Side-chain swaps in a nanobody against a putative restriction endonuclease domain-containing protein from Rhodothermales

Target sequence, which may be one domain of the protein: MPSASRTAPRTWAELCNDPSLQDLPYKIETNARGQIVMSPTYAWHGKYAYRIARLLEDHLPDGQVSVELAIRTTEGTKVADAIWCSVERWGKIKDAYDAPIAPEICVEVLSPANTEAEMEAKQALYFEAGAKEVWLCDAEGTLSFYDASGARDRSRQVPSFPAQIES

Starting nanobody, numbered sequentially along the chain like the target: EVQLVESGGGLVQPGGSLRLSCVGSGRLYIYDLVGWYRQAPGQEPEFLARIKLGGRTNYADSVKGRFTISRDLAKSTVYLQMDYLKPEDTAVYYCNAEKWNTGREAWGQGTQVTVSS

All structures and binding outcomes described here are computed predictions, and none comes from an assay.

1. The first mutant carries I30->S in CDR1, and the modelled interface deteriorates sharply relative to the starting design. In that design, I30 rests against V67 and E68 on a strand of the target. With serine, the nanobody cannot be placed on the target with confidence, so there are no new contacts to compare. Serine is both smaller and more polar than isoleucine, and is probably a poor cover for the nonpolar side chain of V67. The starting design remains the template, the best design so far and the basis of the next mutant.

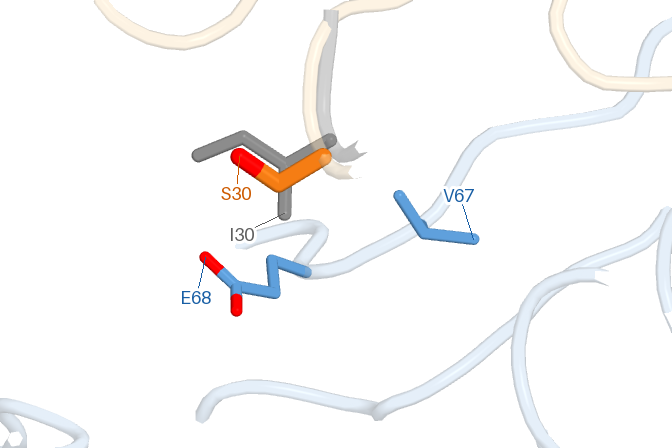
The I30->S swap beside target V67 and E68, with the old side chain in gray, the new one in orange and target residues in blue. Here and below, any dashes link polar atoms that lie close in one sampled model; only those that persist from model to model count as bonds in the text.

2. With N101->Q in CDR3, the modelled interface improves. N101 lies against target L69 and hydrogen-bonds to the backbone of target Y97. Glutamine keeps the L69 contact, also packs against A70 and Y97, and makes its hydrogen bond to the backbone of A70 instead. The extra methylene seems to let the same amide group reach the strand while the chain fills the space beside the Y97 loop. Elsewhere, binder S25 gains a hydrogen bond to target D23, and binder R71 is no longer close to the like charge of target R54, although binder R104 loses its bond to target Q22. This mutant becomes the template.

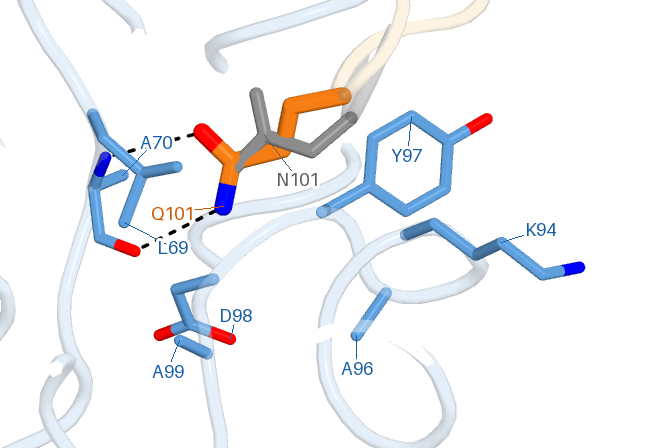
The N101->Q swap, with target L69, A70 and the loop around Y97.

3. The swap I30->A in CDR1 causes the modelled interface to deteriorate. Isoleucine covers both V67 and E68 of the target, whereas alanine reaches only E68. New contacts appear elsewhere, with binder Y29 hydrogen-bonding to target E68, binder L53 meeting target A53 and binder T102 meeting target Y97, but they do not make up the difference. The lost hydrophobic contact with V67 is the likely cost in this template, which keeps I30.

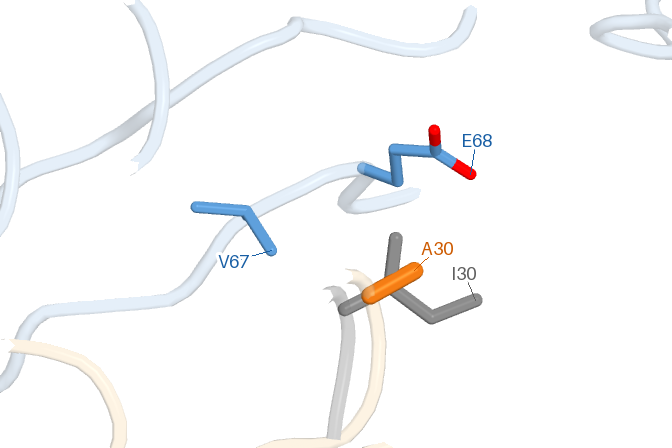
The I30->A swap next to target V67 and E68.

4. When R27->Y is introduced into CDR1, the modelled interface deteriorates greatly. R27 forms a salt bridge with target E68, lies along T41 and hydrogen-bonds to the target backbone at L24 and Y26. The tyrosine mutant yields no reliable binding geometry. A rigid, neutral ring can neither complement the charge of E68 nor offer the spread of hydrogen-bond donors found on a guanidinium group, which plausibly accounts for the loss. R27 is retained.

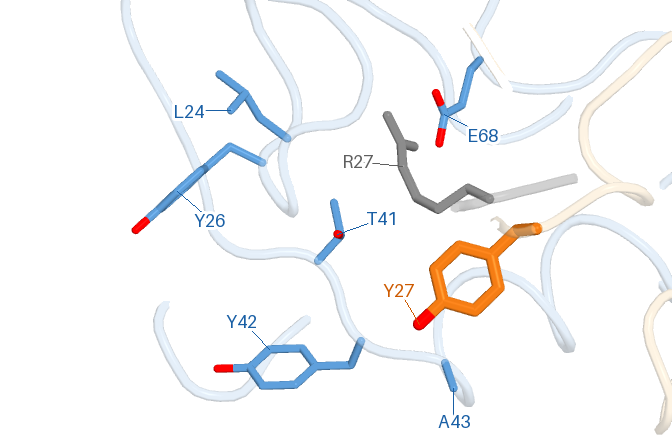
The R27->Y swap among target residues including L24, Y26, T41 and E68.

5. The next mutant has R104->Y in CDR3, and its modelled interface deteriorates by a wide margin. In the template, R104 only grazes C16 and Q22 in a helical part of the target. Tyrosine makes no consistent contact with the target, while binder Q101 picks up a hydrogen bond to the backbone of target A96. These small changes do not explain so large an effect. Arginine may contribute through its charge or through the shape of CDR3, and it stays in the template.

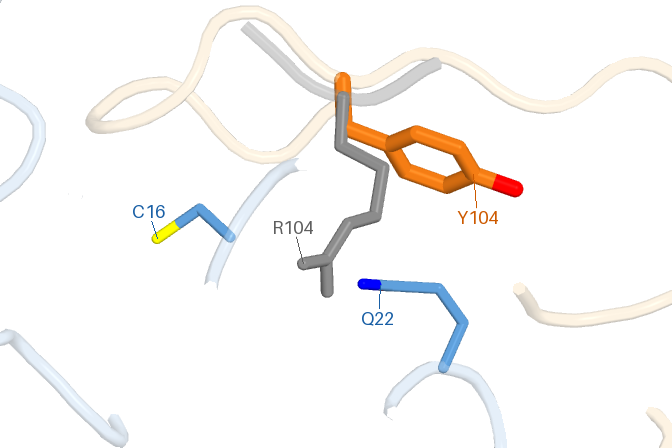
The R104->Y swap, with target C16 and Q22.

6. Under R27->L in CDR1, the modelled interface deteriorates severely. The arginine's salt bridge to target E68 and its hydrogen bonds to the backbone of target L24 and Y26 are beyond the means of leucine, and the model settles on no dependable arrangement of the complex. Leucine could in principle still pack against target T41. Taken with the tyrosine mutant, this suggests that the site needs the charge and polar reach of arginine more than hydrophobic bulk. The template is unchanged.

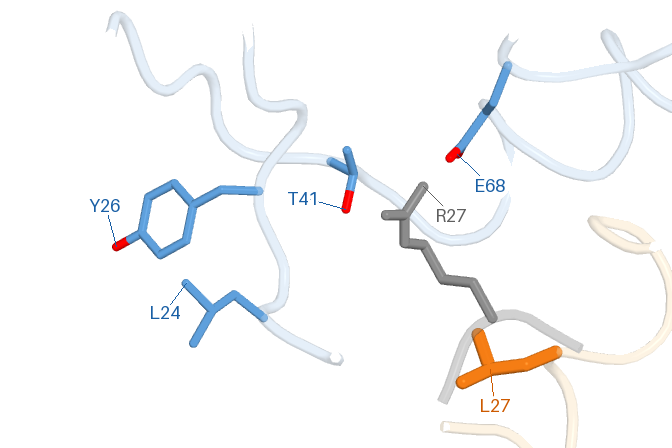
The R27->L swap, with target L24, Y26, T41 and E68.

7. Making the swap G26->N in CDR1 improves the modelled interface. Glycine, having no side chain, only brushes target D23. Asparagine supplies a short amide that hydrogen-bonds to the backbone of target L24 in the same loop. Exposed loop backbone is a natural partner for such a group, and the new bond probably helps to secure this end of CDR1. The gain comes even though binder I30 no longer packs against target V67. N26 joins Q101 in the new template.

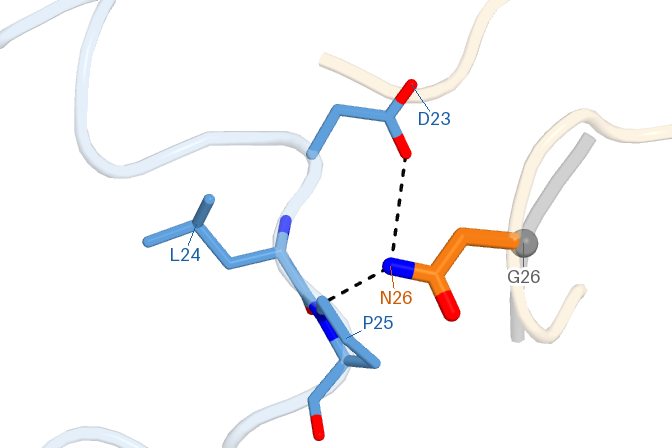
The G26->N swap beside target D23, L24 and P25.

8. For R104->F in CDR3, the modelled interface deteriorates. In the current template, R104 hydrogen-bonds to target Q22 and to the backbone of target C16. Phenylalanine has no side-chain donors and finds no lasting contact. Binder Q101 gains a main-chain hydrogen bond with target D95, but binder R27 loses its bond to the backbone of target L24. Neither aromatic residue tried at position 104 engages the target, which suggests that a flexible, positively charged side chain suits this spot better than a ring. The swap is discarded.

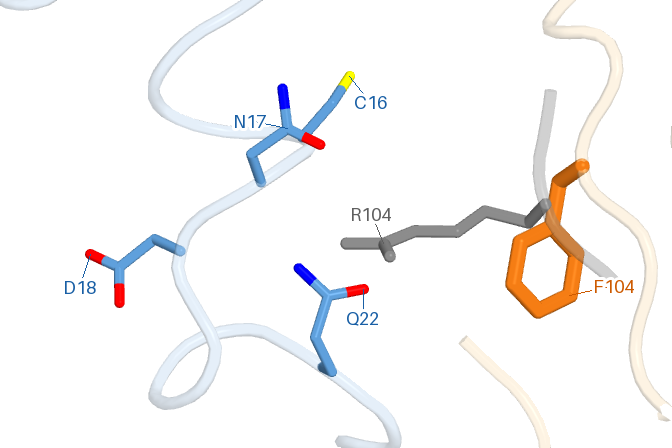
The R104->F swap near target C16, N17, D18 and Q22.

9. The mutant with Y29->F in CDR1 shows a modelled interface that deteriorates. Y29 packs between G46, on a target helix, and V67, on a target strand. Phenylalanine differs only in lacking the hydroxyl, yet it loses G46 and keeps just a marginal contact with V67. The bond from binder R27 to the backbone of target L24 also disappears. The hydroxyl has no hydrogen bond to the target in this template, so it may serve instead to extend the side chain or seat the ring. Y29 is kept.

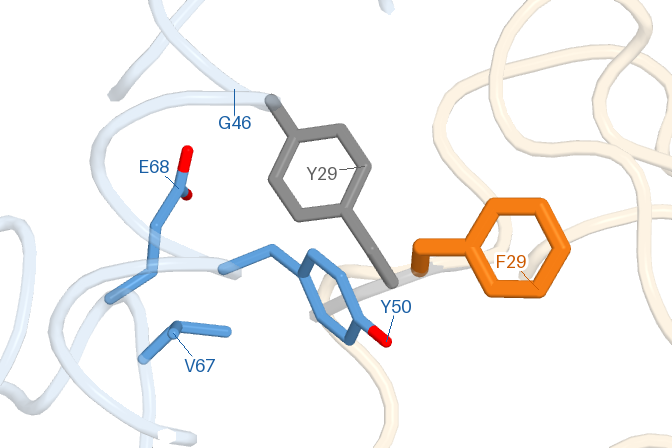
The Y29->F swap, with target G46, Y50, V67 and E68.

10. After T102->S in CDR3, the modelled interface is essentially unchanged. T102 has only a glancing contact with target Y97. Serine packs against Y97, and its main chain hydrogen-bonds to the main chain of target K94 and A96. Removing the branching methyl group may let the loop approach more closely, but the added contacts bring no clear predicted benefit, for reasons the contacts themselves do not reveal. The template keeps threonine.

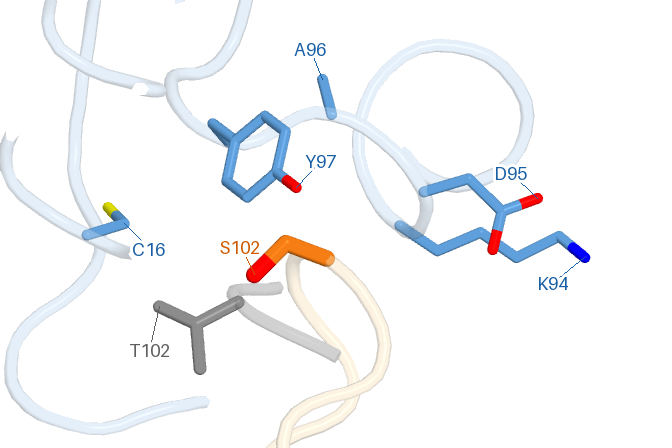
The T102->S swap, with target residues including K94, A96 and Y97.

11. With the CDR1 swap Y29->R, the modelled interface deteriorates. Arginine keeps the tyrosine's contact with target G46 but not that with V67. Binder I30 returns to V67 and binder R27 meets target D23. However, N26 and R27 of the binder lose their hydrogen bonds to the backbone of target L24, and R27 leaves target T41. Since phenylalanine also falls short, tyrosine's particular shape appears to matter, both for spanning helix and strand and for positioning the rest of CDR1. The template is not altered.

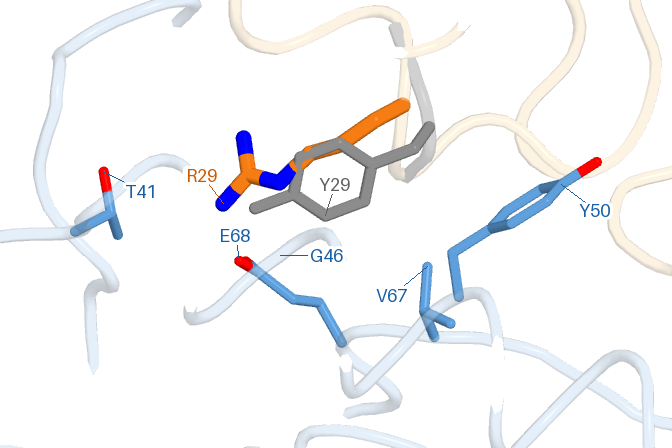
The Y29->R swap, with target T41, G46, Y50, V67 and E68.

12. Swapping L53->V in CDR2 gives a modelled interface that improves. Leucine and valine pack against the same target residues, Y50 on the helix and V65, S66 and V67 on the strand. The one other change is that binder R27 loses its bond to the backbone of target L24, so the contacts do not account for the gain. The shorter, beta-branched valine may fit this largely nonpolar patch with less strain. The template now carries N26, V53 and Q101.

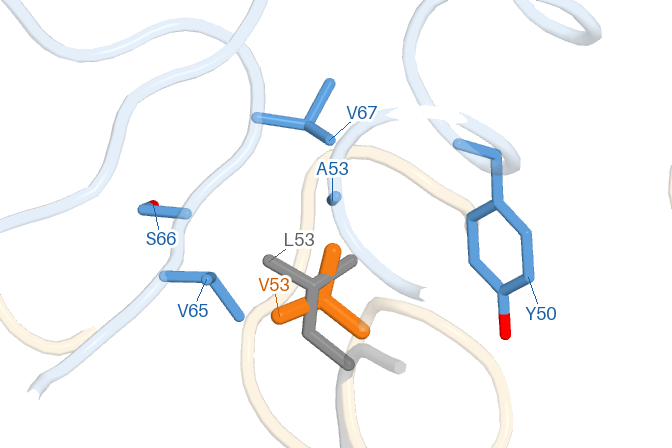
The L53->V swap against target Y50, A53, V65, S66 and V67.

13. The CDR1 swap I30->A is made on this newer template, and the modelled interface holds about level. Isoleucine here packs only against target E68, as does alanine. Around it, binder N26 exchanges its hydrogen bond to target L24 for packing, and binder R27 settles against target P25 and Y26. Binder Y29 loses target V67, and binder E1 loses its backbone bond to target Q22. The contrast with the third mutant suggests that the bulk of isoleucine matters mainly when it reaches V67, so a swap's effect can depend on its background. With no gain, I30 stays.

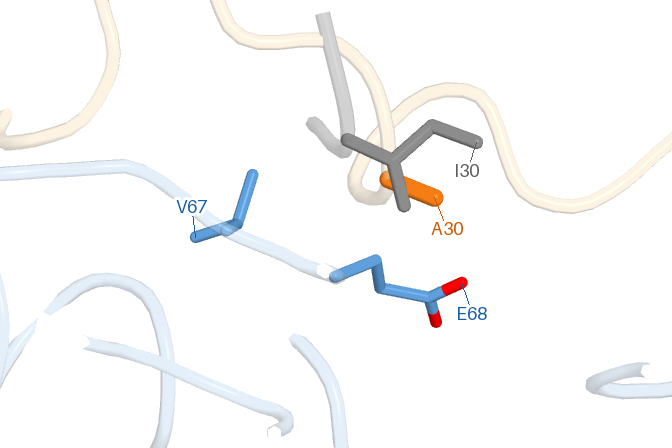
The I30->A swap in the template bearing N26, V53 and Q101, with target V67 and E68.

14. The swap E105->Q in CDR3 leaves the modelled interface much as it was. Neither glutamate nor glutamine has a persistent contact with the target. Nearby, binder R104 gains a hydrogen bond to target N17, while binder N26 and T102 pack against target D23 and Y97 respectively, without net effect. The negative charge at position 105 seems to matter little, and the swap is not carried forward.

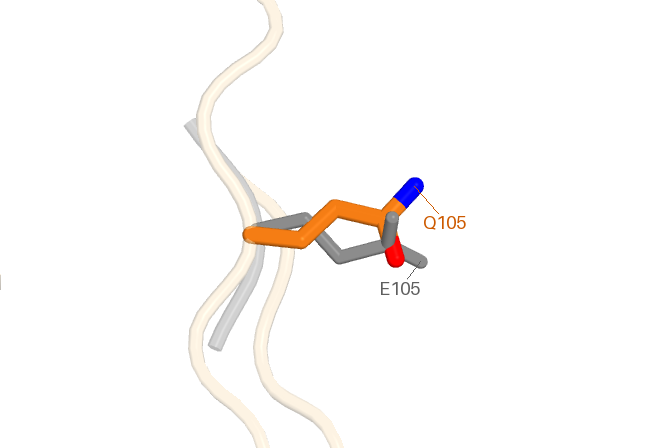
The E105->Q swap, with no target residue close enough to be drawn.

15. With N58->D in CDR2, the modelled interface shows no appreciable change. Neither side chain engages the target in a sustained way. The swap adds a negative charge while preserving shape, apparently too far from the target to have an influence. The template keeps N58.

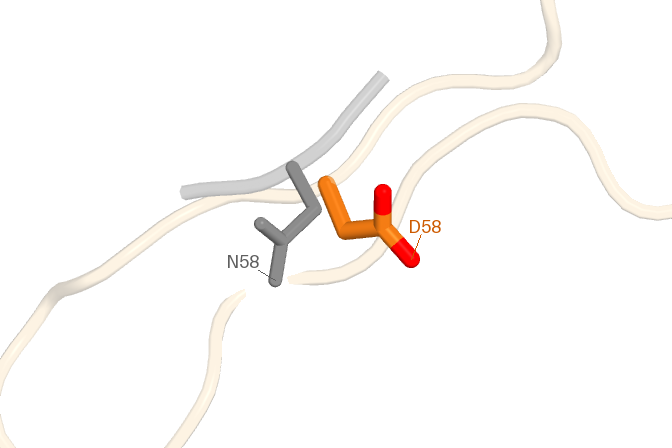
The N58->D swap, which has no target residue near enough to be shown.

The best design overall is the twelfth mutant, which combines G26->N, L53->V and N101->Q. Its modelled interface is predicted with confidence and is greatly improved over that of the starting nanobody.

Final sequence: EVQLVESGGGLVQPGGSLRLSCVGSNRLYIYDLVGWYRQAPGQEPEFLARIKVGGRTNYADSVKGRFTISRDLAKSTVYLQMDYLKPEDTAVYYCNAEKWQTGREAWGQGTQVTVSS

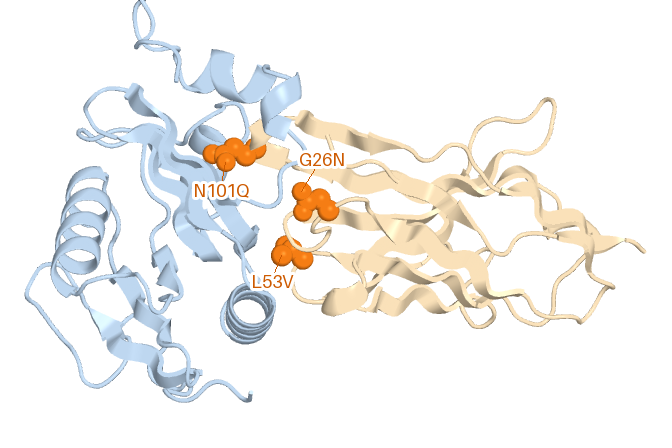
The whole final complex, with the target in pale blue, the nanobody in pale orange and side chains that differ from the start as orange spheres.

The predictions favor a binder that grips the target strand from V65 to A70, together with the neighboring helix and loops. In CDR1, they favor arginine at position 27 to pair with target E68, tyrosine at 29 to lie against target G46, Y50 and V67, and asparagine at 26 to hydrogen-bond with target D23 and the L24 backbone. Position 30 is safest as isoleucine, with alanine tolerated only in the later template. At position 53, compact valine is preferred to leucine against target Y50 and the strand. In CDR3, glutamine at 101 suits target L69, A70 and Y97, and arginine is favored at 104, although its contacts vary between models.

Other binder residues support the final interface but were never varied, so their importance is inferred from the structure alone. K52 and R56 form salt bridges with target E57, and R56 also with target D58. D32 and K99 hydrogen-bond to target S66, R71 and L73 lie against target Y50, and W100 rests on target W90. The models disfavor tyrosine or leucine at binder position 27, phenylalanine or arginine at 29, serine at 30 and the aromatic rings tried at 104, while the conservative swaps at 58, 102 and 105 offer no predicted advantage.